# Editing a minibinder against MinD

The starting design was a 66-residue minibinder modelled against the cell division ATPase MinD.

Target sequence: MTRIVCVASGKGGVGKTTVVSNVATALTELDQNVVVIDSNMHTSNLGLHLGIPLYPITLQDVLKGKAKIKDALYHHPNGFRVVPADISLAKRMTVKPKQLMSVIYKLIGDADFILIDAMAGLGQEAMSAIEVADEMITVTNPELPALTDAFKLNKVADEVETHNLGVVVNRIKNEAYEFSIDGVKEFLNLPILGLVHEDKNVRKSIGNKEPVVTYKPGSKASREFRAIAETLIAGEYKKPKYSVGQRMLGWIK

Starting design: FEFGGMKVTRKDGRYVLTFSTPEDPERRRVIAPNADALIQLAEFVMRFDYGIDDEIIEEVKEELRQ

The binder's first helix and its third and fourth strands covered a hydrophobic patch formed by MinD's Leu144, Phe151, Phe179 and Phe187. At the rim, binder Glu23 and Asp49 formed salt bridges with target Lys155. Throughout, positions up to 66 refer to the binder and higher ones to MinD. All structures and outcomes here are computed predictions, untested by experiment.

## Ala37Leu

Ala37, in the binder's first helix, rested against target Phe179. Its replacement by leucine was predicted to be neutral, and the starting design remained the running best. Leucine reached Leu144 and Tyr177 instead of Phe179, so it may have exchanged one contact for others of similar worth.

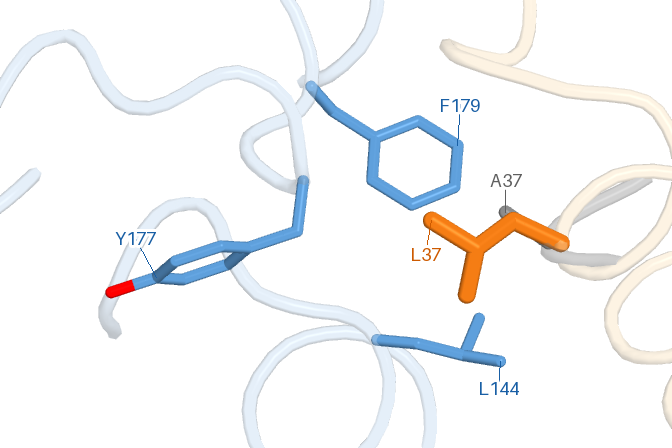
Ala37Leu is shown with the old side chain in gray, the new one in orange, and target Leu144, Tyr177 and Phe179 in blue. In every panel, a dashed line is a polar contact in that particular model; only those that persist from model to model count as bonds in the text.

## Phe19Glu

Phe19, on the third strand, lay against target Phe151 and Phe187. With glutamate there, predicted binding was greatly reduced, and the edit was dropped. The mutant could not be placed reliably on MinD, probably because an aromatic contact had given way to a charge that is costly to bury.

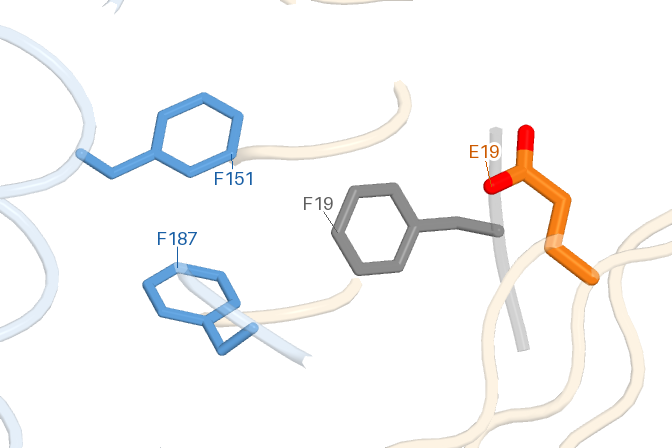
Phe19Glu is shown with target Phe151 and Phe187.

## Gln40Glu

Gln40, in the first helix, touched target Leu144. Glutamate left predicted binding essentially unchanged and was not kept. It still touched Leu144, suggesting that this contact depends on the carbon chain the two residues share more than on their tips.

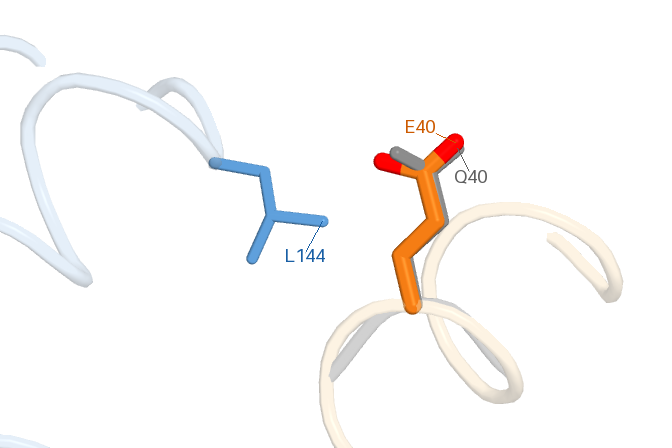
Gln40Glu is shown beside target Leu144.

## Phe19Tyr + Glu23Trp + Arg29His

Phe19 met target Phe151 and Phe187, Glu23 paired with Lys155, and the backbone of Arg29 hydrogen-bonded to Glu186. The triple mutant ranked far worse and was discarded. No dependable binding arrangement emerged. A buried tyrosine hydroxyl or the missing salt bridge could have contributed, but the edits' effects could not be separated.

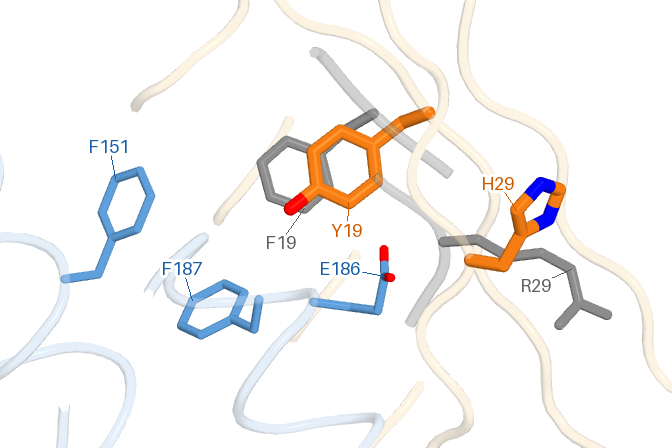
Phe19Tyr and Arg29His are shown with target Phe151, Glu186 and Phe187.

## Leu41Met

Leu41, in the first helix, sat among target Leu144, Phe179 and Phe187. Methionine was predicted to be strongly deleterious, so leucine stayed. The binder's position became uncertain. Since both residues are hydrophobic and similar in size, the site probably favors leucine's branched shape over a longer, more flexible chain.

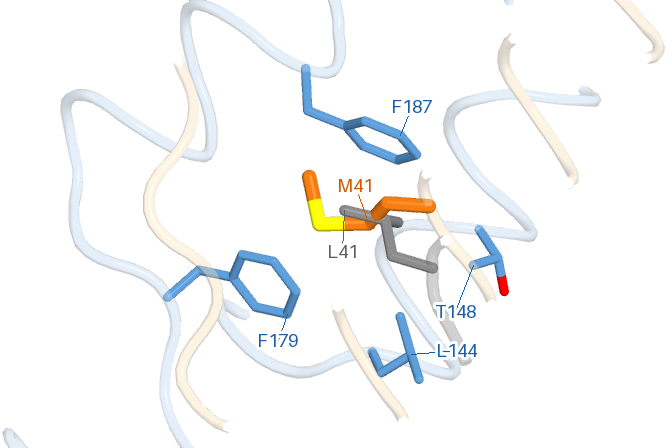
Leu41Met is shown with target Leu144, Thr148, Phe179 and Phe187.

## Phe19Tyr + Phe44Leu + Phe48Ile

All three phenylalanines touched target Phe151. Phe19 also met Phe187; in the first helix, Phe44 met Thr148, Lys152 and Phe187, and Phe48 met Lys152 and Lys155. The predicted effect was negative, and the starting design stood.

Tyr19 only grazed the target, while Leu44 and Ile48 both lost Lys152. Elsewhere, Glu23 lost its salt bridge, and Arg28 gave up Glu186 and its hydrogen bond to Phe187, coming near the like-charged Lys155. The smaller side chains may have filled the surface less well, though no single edit could be blamed.

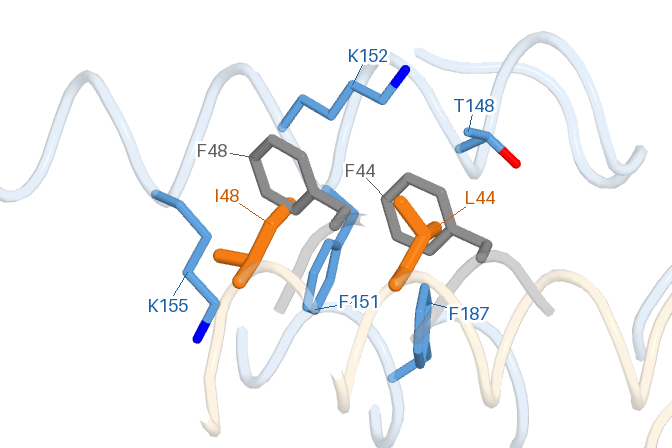
Phe44Leu and Phe48Ile are shown with target Thr148, Phe151, Lys152, Lys155 and Phe187.

## Glu2Arg + Glu26Val + Ala37Leu

Glu2, on the first strand, and Glu26, in a loop, had no lasting contact with MinD, while Ala37 touched Phe179. Predicted binding was improved, and this mutant became the running best.

Leu37 again reached Leu144 and Tyr177, but Arg2 and Val26 did not engage the target. Because Ala37Leu alone had been neutral, the contacts did not explain the gain. The other edits may have acted through the binder's charge or conformation, perhaps together with the leucine.

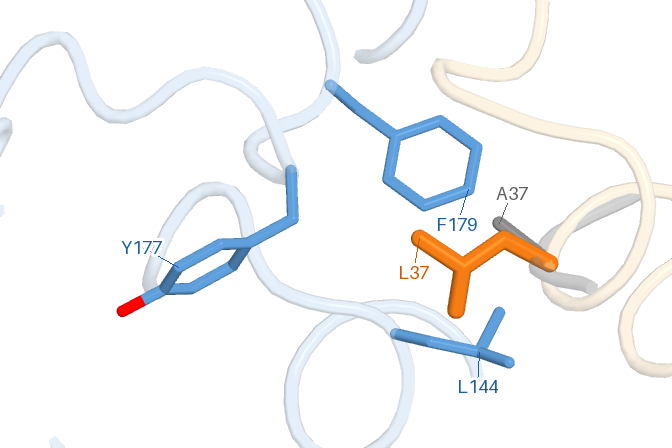
Ala37Leu is shown with target Leu144, Tyr177 and Phe179.

## Ile31Pro

Ile31, on the fourth strand, only brushed target Phe179. Proline was predicted to be beneficial and joined the running best. It settled against Gly183, and binder Glu23 gained packing against Lys155. Glycine leaves room on a helix surface that a compact ring could plausibly fill; proline may also have stiffened the binder's backbone in a suitable shape.

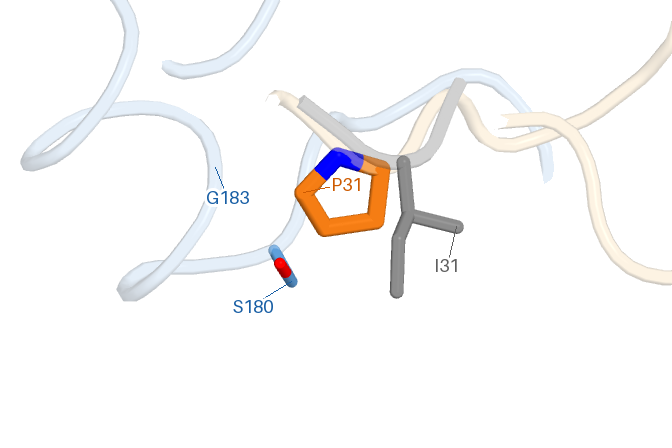
Ile31Pro is shown with target Ser180 and Gly183.

## Arg28Asn + Leu37His + Arg47Ser

Arg28, on the fourth strand, lay along target Glu186 and Asn189 and hydrogen-bonded to the backbone of Phe187. Leu37 touched Leu144 and Tyr177, whereas Arg47, in the same helix, had no regular partner on MinD. The mutant was far inferior by the score and was set aside. It yielded no trustworthy placement. Losing arginine's reach or putting polar histidine beside Leu144 might account for this, but neither was isolated.

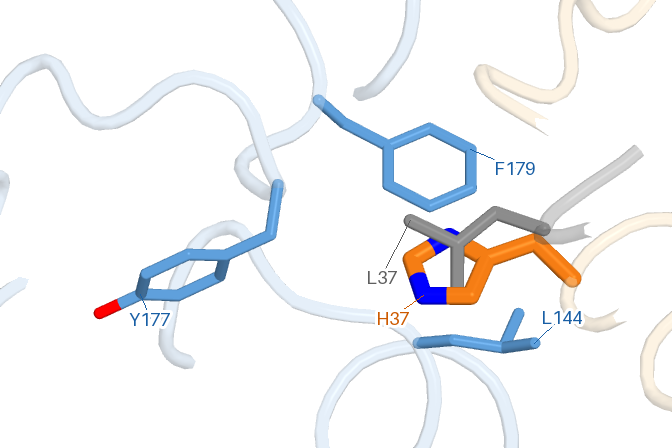
Leu37His is shown with target Leu144, Tyr177 and Phe179.

## Phe3Val + Asp24Ser + Asp49Val

In the running best, Phe3 on the first strand made no persistent target contact, and loop residue Asp24 skimmed Asn189. Asp49, in the first helix, touched Phe151 and paired with Lys155. The predicted effect was positive, and all three edits were carried forward.

Val49 kept the Phe151 contact without the salt bridge, Val3 and Ser24 did not engage MinD, and Glu23 lost its packing against Lys155 but kept its salt bridge. Valine may suit an aromatic neighbor better than aspartate does, although the credit belonged to the set.

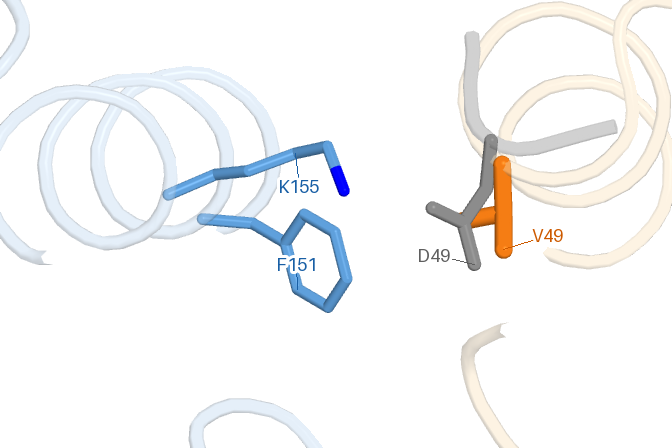
Asp49Val is shown with target Phe151 and Lys155.

## Glu23Tyr + Arg28Val + Arg29Asp

Glu23 supplied the remaining salt bridge to target Lys155, Arg28 held Glu186, Phe187 and Asn189, and Arg29 bonded through its backbone to Glu186. This mutant ranked far worse and was rejected.

The binder shifted on MinD. Val28 met Phe179 and Phe187, Pro31 moved onto Tyr177, Glu178 and Phe179, and Val30 lost Phe179, Gly183 and Glu186. Tyr23 and Asp29 made only glancing contacts. The original polar interactions had probably helped to keep the strand aligned.

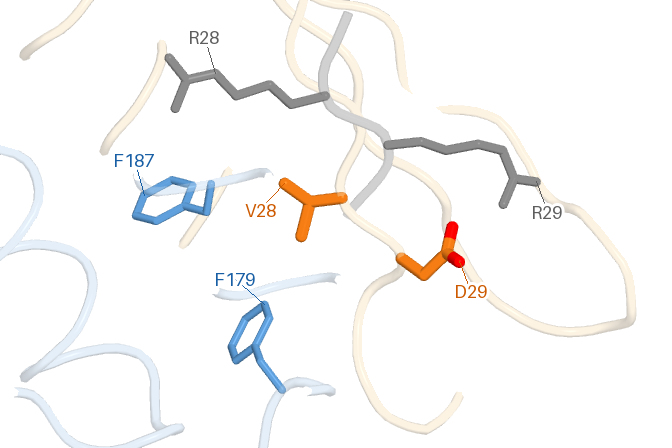
Arg28Val and Arg29Asp are shown with target Phe179 and Phe187, the old binder being superimposed on the new pose.

## Phe19Tyr + Pro31Tyr + Phe48Ile

Phe19 contacted target Phe151 and Phe187, Pro31 sat on Gly183, and Phe48 spanned Phe151, Lys152 and Lys155. Predicted binding was sharply reduced, leaving the running best in place.

Tyr19 still touched Phe187 and hydrogen-bonded to its backbone, but lost Phe151. Ile48 retained only Lys152, and Tyr31 left Gly183, just grazing Phe179. The new hydrogen bond apparently could not repay the combined loss of packing.

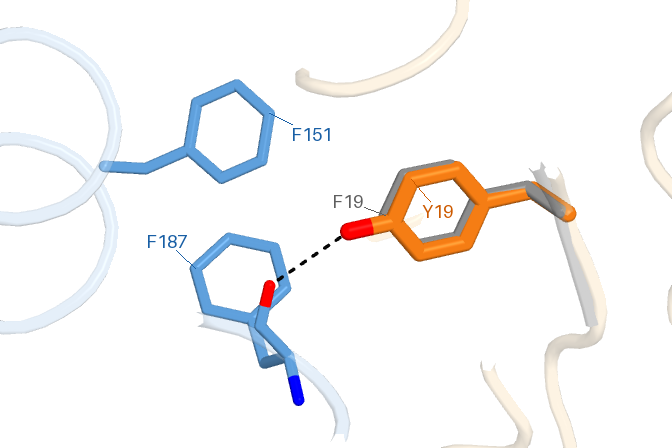
Phe19Tyr is shown with target Phe151 and Phe187.

## Arg28Val + Arg29His + Phe44Trp

Both arginines engaged target Glu186, with Arg28 also reaching Phe187 and Asn189. Phe44 lay among Thr148, Phe151, Lys152 and Phe187. The combination was predicted to be highly deleterious and was not retained.

Trp44 kept the same neighbors, but Val28 held only Glu186, His29 scarcely reached it, and Glu23 lost its salt bridge. Weaker polar anchoring was a likely cause, although strain from the larger ring could not be excluded.

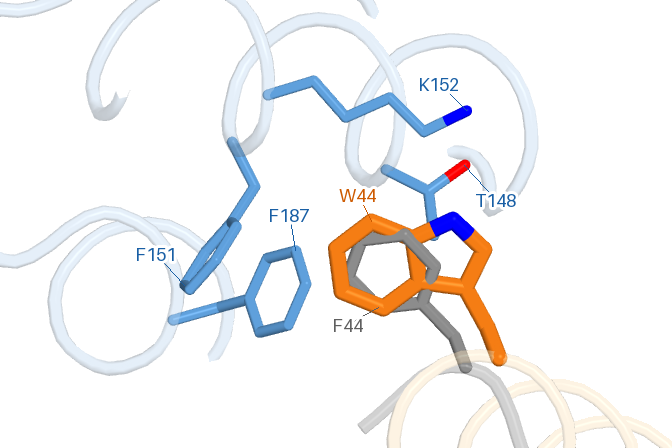
Phe44Trp is shown with target Thr148, Phe151, Lys152 and Phe187.

## Val26Thr

Loop residue Val26 now lightly touched target Asn189. Threonine was predicted to be neutral, and valine stayed. The contact remained faint, so this peripheral site seemed indifferent to swapping a methyl group for a hydroxyl.

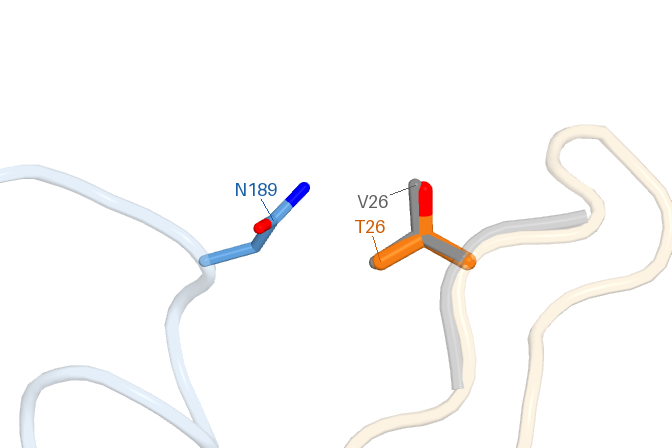
Val26Thr is shown beside target Asn189.

## Lys7Glu + Glu43Asp + Glu55Ala

These residues, on the second strand, first helix and second helix respectively, had no stable contact with MinD. Predicted binding was about unchanged, and the edits were not adopted. Their replacements also stayed clear of the interface, which probably explains the tolerance.

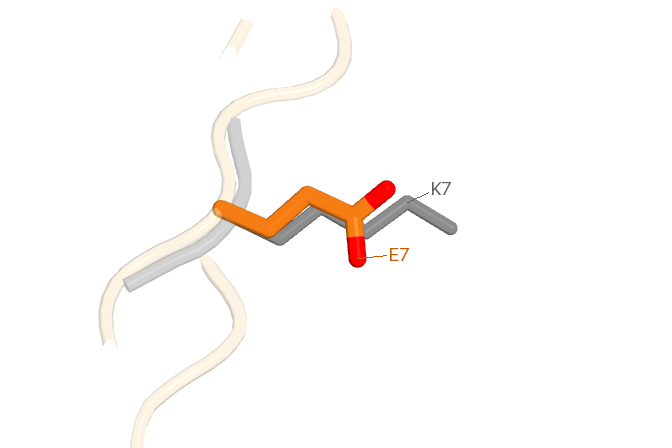
Lys7Glu is shown with no target residue near enough to draw.

## The resulting design

The overall best carried Glu2Arg + Phe3Val + Asp24Ser + Glu26Val + Ile31Pro + Ala37Leu + Asp49Val. It ranked far better than the starting design, and its interface was predicted with confidence.

Final sequence: FRVGGMKVTRKDGRYVLTFSTPESPVRRRVPAPNADLLIQLAEFVMRFVYGIDDEIIEEVKEELRQ

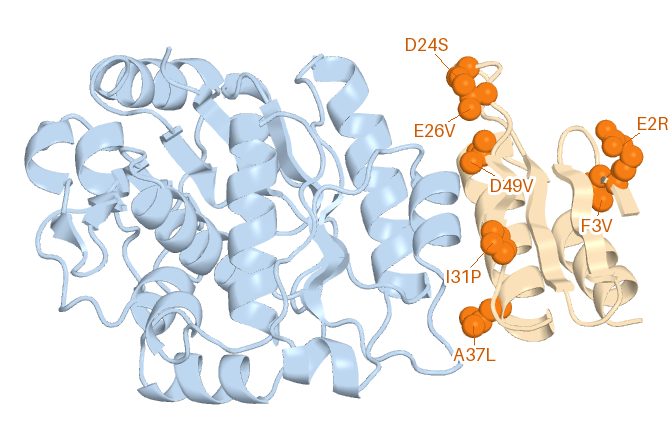
The final complex is shown with MinD in pale blue, the binder in pale orange, and side chains that differ from the start as orange spheres.

## What MinD wants from a binder

The predictions favor a closely fitted hydrophobic center: phenylalanines at binder positions 19, 44 and 48 around target Phe151, with Leu41 and Val30 against Phe179 and Phe187. Single edits support Phe19 and Leu41; the case for Phe44 and Phe48 rests on combined edits, and that for Val30 on contacts alone. Proline at 31 is favored opposite Gly183.

At the rim, the better-ranked designs keep acidic Glu23 near target Lys155, the long Arg28 side chain at the backbone of Phe187, and the backbone bond from Arg29 to Glu186. Position 37 accepts alanine or leucine, position 40 glutamine or glutamate, and position 49 need not be charged.

The predictions argue against glutamate at 19, methionine at 41, and combinations that shrink the interface's aromatic side chains or strip its polar anchors.